# Engineering a minibinder against a cupin domain

The target is a cupin domain-containing protein from Alphaproteobacteria.

Target sequence: MANPDTTPVKCTRLYADPAGESHFEEIEFELSSVQYAPPAPALDISEPTAATSFFWLRFPRDWTDAAHPSPRRQLFIVIEGKVEGWTSGGETRVFGPGDRLLMEDTSGKGHGARPLQGDALAIVVVLQ

Starting binder sequence: SNVNTEGFNPKEQRLLREAHELYKEVMAHAEENGQPDDMAQNTFLVVFGFDLFMGGLSPEAQLAALRQGAENVGVDPKVLKPHEDALEAEIAR

Modelled complex:
Amino acid sequence: MANPDTTPVKCTRLYADPAGESHFEEIEFELSSVQYAPPAPALDISEPTAATSFFWLRFPRDWTDAAHPSPRRQLFIVIEGKVEGWTSGGETRVFGPGDRLLMEDTSGKGHGARPLQGDALAIVVVLQ
Amino acid sequence: SNVNTEGFNPKEQRLLREAHELYKEVMAHAEENGQPDDMAQNTFLVVFGFDLFMGGLSPEAQLAALRQGAENVGVDPKVLKPHEDALEAEIAR
């Protein structure tokens, strides 16, 4: 049972529809108060998500994308700079430091991205 | 029916067998949804290429495995070419 004072964590999701077009949507991760590291006091945590690996990703300022689907489910988190992402239909979003994108367009036409105004740095967490 | 893995080490053989199963899933999904074969084959190559990279293979080993995996399932050479070119460029770097 969620604590009513706990604010969920918002995230953008990128997915593919059956026709192979990609789309953005907003999702939320619920948090629950859990003492996961006694004797430290409880913290608000989400349901754990299984992951296999992570890597750092730097976009150099003049890097240009060719559209592609995400190879695996991935959590993409911007650390420095700004990244513009677009869907196959041309909808765009800008992600700055702290913004996160759950990439689930693992088939279809996919998406593209580019850094804005300079290099961008992100961490990519590959999910199961 | 049999996946050709001759000349590859055990890790690479596993990746090639997994690629064969991946291809079946990708192409079945594409057929179910009316997606063009070339789009589905490109999806397969993107996922398989990523799996080869994440497997820690050298670019040369990735290219060899990519070619064998594509041959095993009959990927259109025109769809494969850009993926080969990308690895060739990495090898030349």

Every structure and binding outcome described here comes from computational prediction rather than measurement.

## Helix 2 and the target loop around Pro71

With Val46Phe/Val47Asp applied to the binder, predicted binding to the target is reduced. Both valines sit in helix 2, where Val46 rests against target Pro69 and Pro71, and Val47 against Pro71. The edited binder cannot be placed reliably on the target. Proline rings offer a compact nonpolar surface that may suit neither a bulky phenylalanine nor a charged aspartate, although the two effects cannot be separated. Only improvements are carried forward, so the starting design remains the parent sequence.

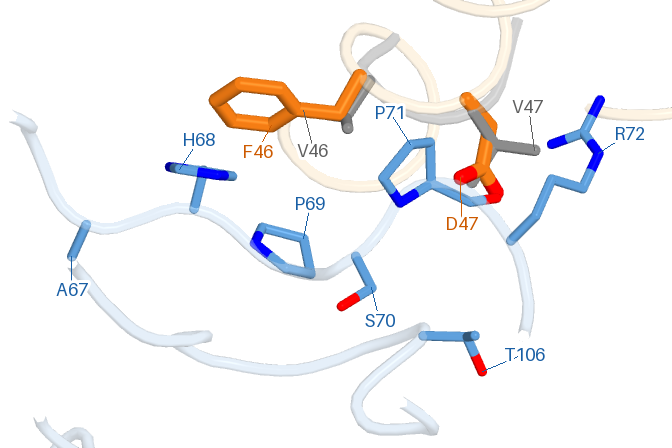
Val46Phe/Val47Asp, with old side chains in gray, new ones in orange, and target residues, including Pro69, Pro71 and Arg72, in blue. Throughout, dashed lines are the polar contacts of just the one model drawn; the text follows the consensus of the predictions, so the two can differ.

In this model, Asn33Asp/Val47Ala appears to leave the binder no better or worse at binding the target. In helix 1, Asp33 lies against target Pro18 just as the asparagine does. Ala47 only grazes target Pro71 and Arg72, which suggests that the fuller contact made by valine is dispensable. Neither edit is kept.

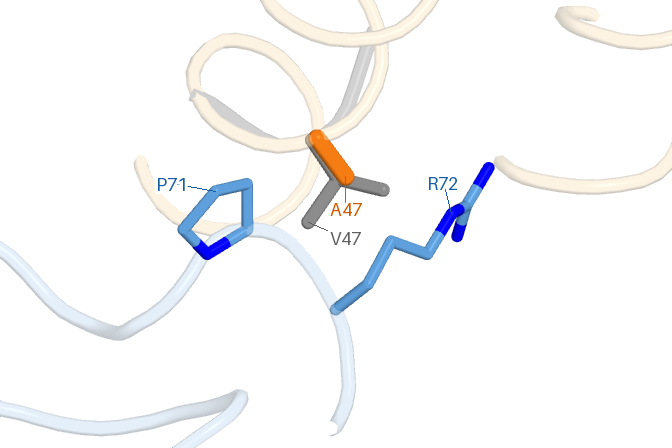
Val47Ala beside target Pro71 and Arg72.

Candidate Met39Asn/Asp51Gln is predicted to behave as a compromised binder. In helix 2 of the parent sequence, Met39 lies across target Gly108 and Lys109, while Asp51 forms a salt bridge with target Arg72. The candidate has no dependable bound structure. One edit shortens a nonpolar side chain and makes it polar, the other removes a charge, and either could explain the loss.

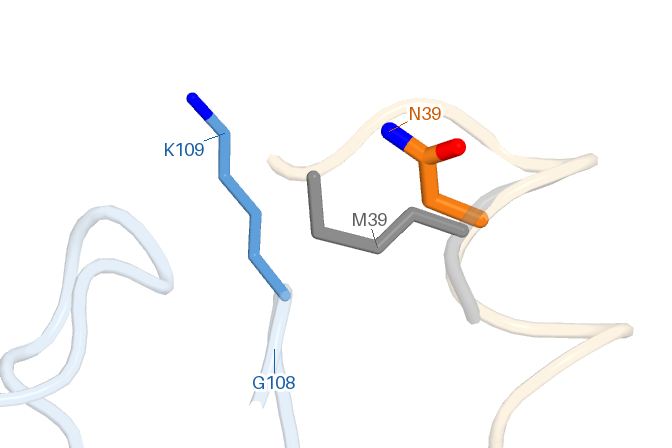
Met39Asn near target Gly108 and Lys109, with the candidate overlaid on the parent's pose.

## The loop before helix 2 and the helices beside it

With Gln35Met, the predicted hold of the binder on the target loosens. Gln35, in the binder loop between helices 1 and 2, forms a hydrogen bond to the backbone of target Pro18. With methionine there, the binder's position becomes uncertain. Methionine is similar in length but cannot donate a hydrogen bond, so the amide is probably what matters.

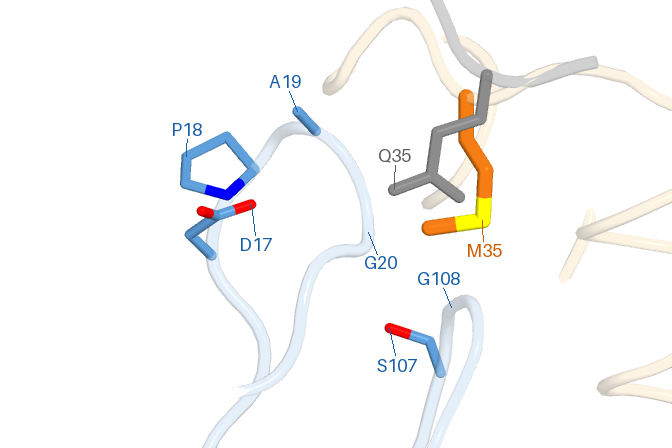
Gln35Met beside target Asp17, Pro18, Ala19 and Gly20.

With Val46Leu/Asp51Glu applied, binding is predicted to be reduced. Each edit preserves chemical character while adding a carbon, yet the model no longer settles on a bound arrangement. Binder Val46 against target Pro69 and Pro71, or binder Asp51 against target Arg72, may leave little room for extra length.

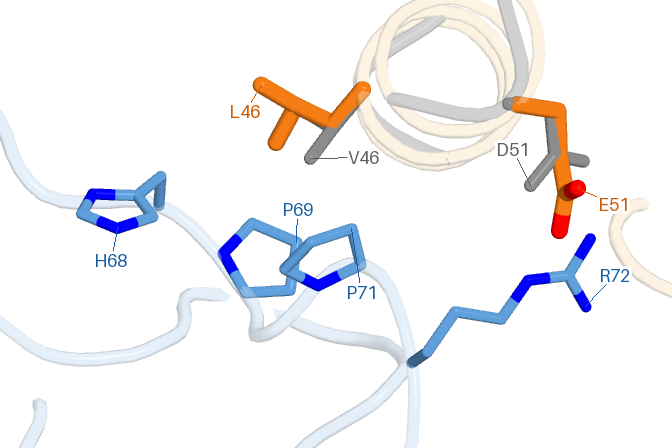
Val46Leu/Asp51Glu overlaid on the parent's pose, with target His68, Pro69, Pro71 and Arg72.

In this model, Gln35Tyr/Asp51Glu appears to leave the binder worse at binding the target. Tyrosine replaces the amide that bonds to target Pro18, and glutamate lengthens the partner of target Arg72. The new contacts are too uncertain to read. The result agrees with a need for an amide at position 35, though Glu51 may share the blame.

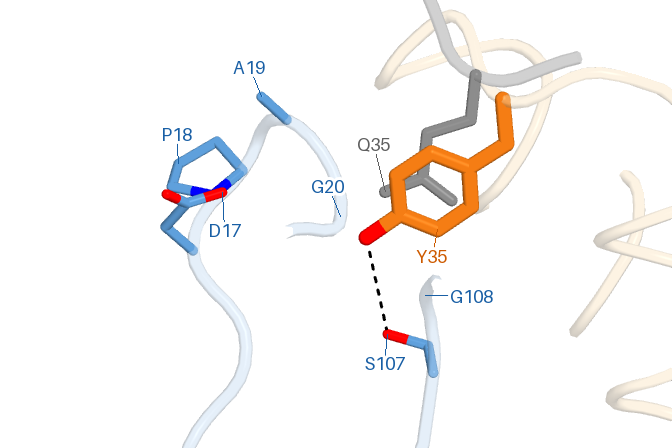
Gln35Tyr near target Pro18, Ala19, Ser107 and Gly108.

Candidate Met39Phe behaves in the prediction as a poorer binder. Methionine fits against target Gly108 and Lys109, whereas the phenylalanine variant finds no convincing placement. Both side chains are hydrophobic, so the likely difference is shape: a flexible chain can follow the target loop more easily than a rigid ring.

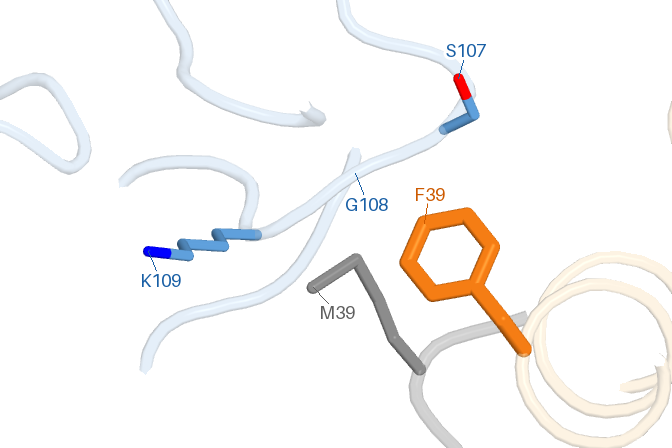
Met39Phe beside target Ser107, Gly108 and Lys109.

With Phe50Ala, the binder's hold is expected to loosen. Phe50 projects from helix 2 to meet target Phe55, Pro71 and Arg72, bridging a strand and a loop. A methyl group can hardly span that surface, and the modelled complex becomes ill defined. This single edit points to the ring as an important support of the interface.

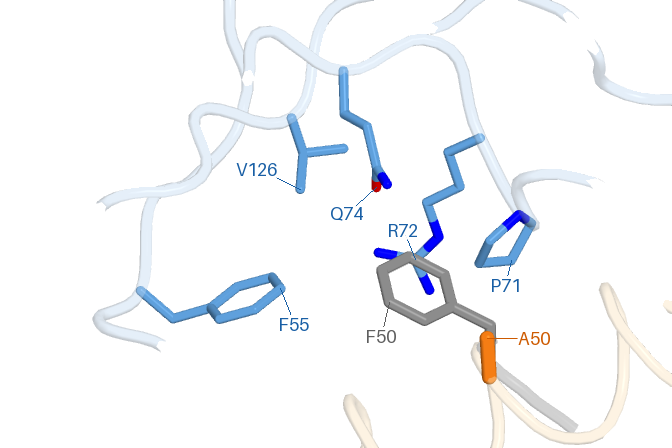
Phe50Ala with target Phe55, Pro71, Arg72, Gln74 and Val126.

With Met39Lys/Asp51Glu applied, binding is expected to be reduced. No trustworthy arrangement replaces the parent's contacts with target Gly108, Lys109 and Arg72. Lysine is flexible like methionine, but it would bring a positive charge near target Lys109. Repulsion is one possible cause, and the longer acid at binder position 51 is another.

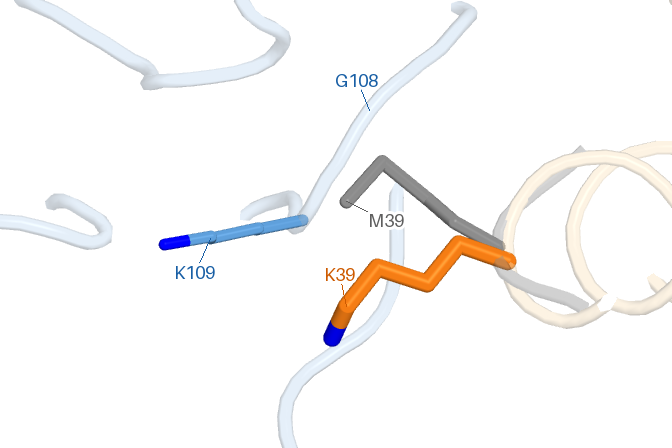
Met39Lys overlaid on the parent's pose, next to target Gly108 and Lys109.

In this model, His29Phe/Met54Asp appears to weaken binding. His29 in helix 1 only brushes target Ser107, and Met54 in helix 2 has equally slight contact with target Ser53. The candidate nevertheless lacks a well-defined position on the target, which such light contacts do little to explain. The starting design is still the parent sequence.

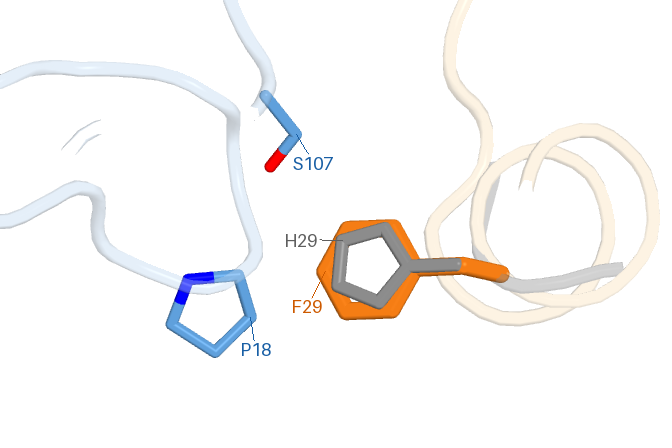
His29Phe with target Pro18 and Ser107.

Candidate Gln35Asn/Phe53Trp is predicted to behave as an improved binder. Asn35 preserves the hydrogen bond to the backbone of target Pro18 with a shorter side chain. In helix 2, Phe53 has no consistent contact with the target, but the larger Trp53 reaches target Phe55. This added aromatic contact is a plausible source of the gain, although neither edit is tested alone. Both enter the parent sequence.

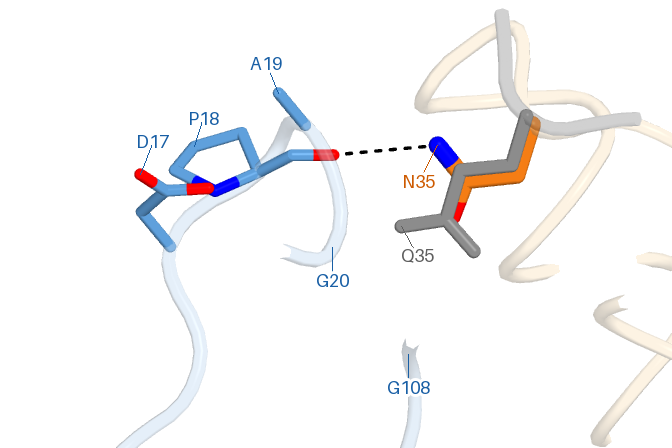
Gln35Asn beside target Asp17, Pro18, Ala19, Gly20 and Gly108.

## The middle of helix 2 and positions outside the contact surface

With Phe44Trp/Val47Lys, the predicted hold on the target tightens greatly. In the parent sequence, Val47 leans against target Pro71 and Arg72. Lys47 keeps the Pro71 contact and adds hydrogen bonds to the backbones of target Pro71 and Thr106. Lysine seems well suited here because its hydrocarbon stem can lie along the proline while its amino group reaches carbonyl oxygens on two target loops.

Binder position 44 makes no lasting target contact as either phenylalanine or tryptophan. The contacts therefore suggest a role for Lys47, but an indirect contribution from Trp44 cannot be excluded. Both edits are carried forward.

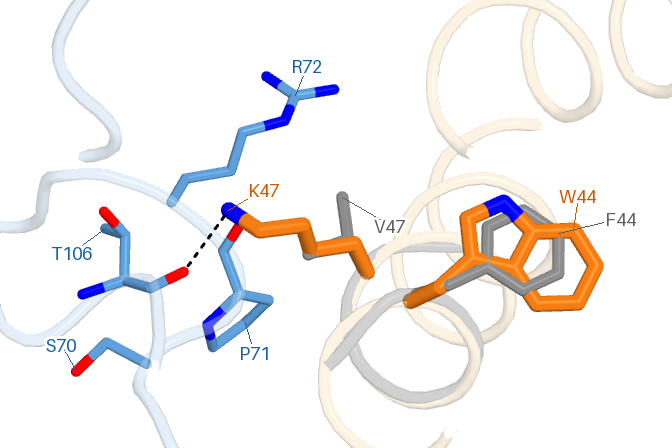
Phe44Trp/Val47Lys with target Ser70, Pro71, Arg72 and Thr106.

With Glu90Ala applied, predicted binding is enhanced. Position 90 lies in binder helix 4, and neither side chain engages the target consistently, so the contacts do not explain the gain. Alanine favors helices and might steady the binder's fold, but this is conjecture. Ala90 joins the parent sequence.

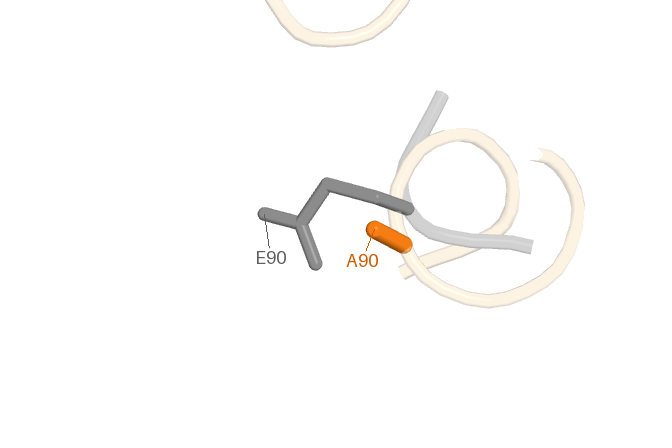
Glu90Ala, with no target residue near enough to be shown.

## The face of helix 2 toward the target loops and strands

In this model, Val46Ile/Lys47Arg appears to leave the binder far worse at binding the target. Ile46 retains the contacts with target Pro69 and Pro71 and adds one with His68. Arg47 still touches target Pro71 but loses both backbone hydrogen bonds. Positive charge alone thus seems insufficient, perhaps because the broad guanidinium group cannot sit where the compact amino group does. Crowding by Ile46 may also contribute, and neither edit is kept.

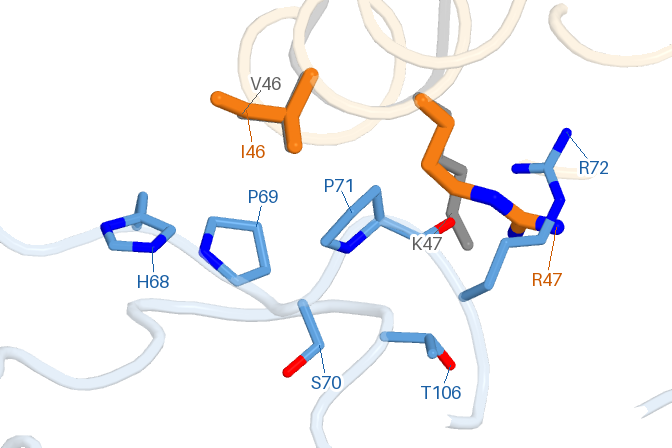
Val46Ile/Lys47Arg with target His68, Pro69, Pro71 and Thr106.

Candidate Thr43Leu is predicted to behave as a severely compromised binder. In the parent sequence, Thr43 nestles against target Pro69 and Ser107 and forms a hydrogen bond to the backbone of target Gly108. With leucine, no reliable complex emerges. Leucine is larger and has no hydroxyl group, so it probably both crowds the site and forfeits the bond.

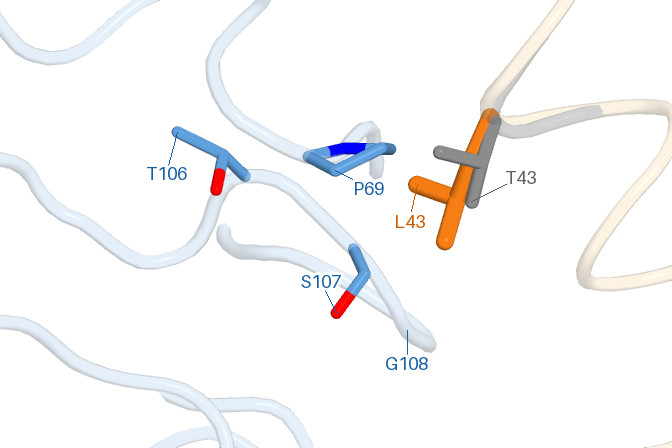
Thr43Leu overlaid on the parent's pose, among target Pro69, Thr106, Ser107 and Gly108.

With Met54Phe, the computed hold on the target loosens sharply. Binder Met54 merely skims target Ser53, yet the candidate cannot be positioned with any certainty. The old contact does not account for so large an effect. A rigid ring may simply not fit at this edge of the interface.

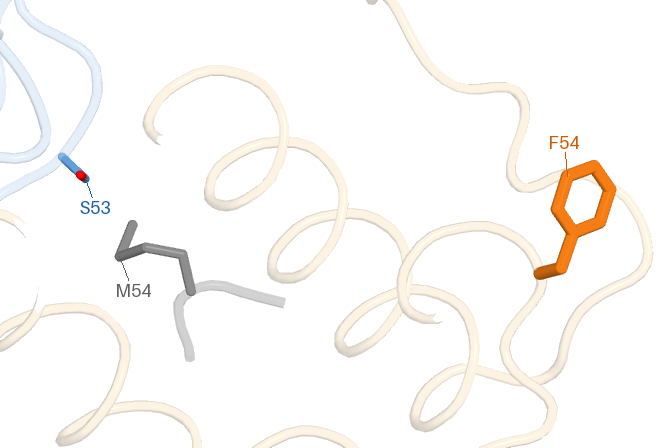
Met54Phe overlaid on the parent's pose, beside target Ser53.

With Phe50Tyr/Asp51Glu applied, predicted binding is reduced. Tyr50 stays against target Pro71 and Arg72 but loses the contact that Phe50 makes with target Phe55. Asp51 has only marginal contact with target Arg72 in the current parent sequence, whereas Glu51 forms a salt bridge with it. The tyrosine hydroxyl may shift the ring away from its nonpolar partner, though the edits are not separated. In either case, gaining a salt bridge does not guarantee a better design, and the parent sequence stands.

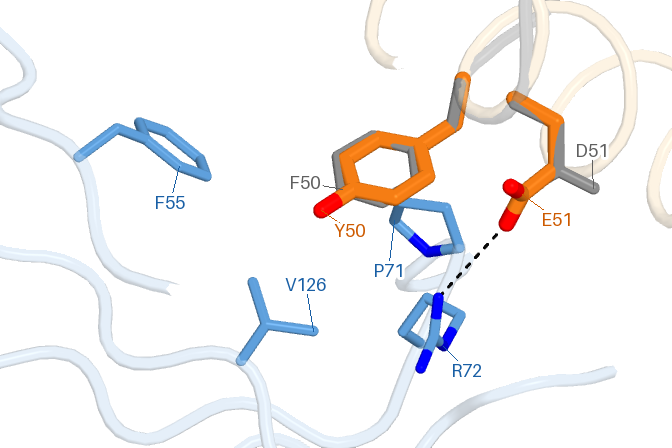
Phe50Tyr/Asp51Glu with target Phe55, Pro71, Arg72 and Val126.

## The interface as a whole

The best design carries Gln35Asn/Phe44Trp/Val47Lys/Phe53Trp/Glu90Ala. It is predicted to bind far better than the starting design, and its interface is modelled with confidence.

Final binder sequence: SNVNTEGFNPKEQRLLREAHELYKEVMAHAEENGNPDDMAQNTWLVKFGFDLWMGGLSPEAQLAALRQGAENVGVDPKVLKPHEDALEAAIAR

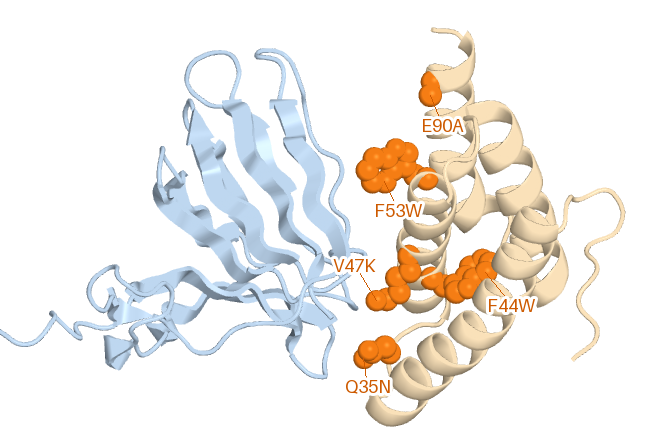
The final complex, with the target in pale blue, the binder in pale orange, and side chains that differ from the start as orange spheres.

The predictions favor a binder that forms hydrogen bonds to the backbone of the target's loops. This calls for an amide at binder position 35 for target Pro18, a small hydroxyl-bearing threonine at 43 for target Gly108, and lysine at 47 for target Pro71 and Thr106.

Around these bonds, they favor closely fitted side chains: flexible Met39 along target Gly108 and Lys109, compact Val46 against target Pro69 and Pro71, and aromatic Phe50 and Trp53 against target Phe55. Binder position 33 appears to accept asparagine or aspartate beside target Pro18. Trp44 and Ala90 belong to the best design without an evident role in contact.

The clearest things to avoid, each shown by a single edit, are removing the amide at 35, placing phenylalanine at 39 or 54, putting leucine at 43, and removing the ring at 50. Larger residues at 46, aspartate or arginine at 47, tyrosine at 50 and glutamate at 51 also accompany weaker predicted binding, but only in paired edits, so the case against each is less certain.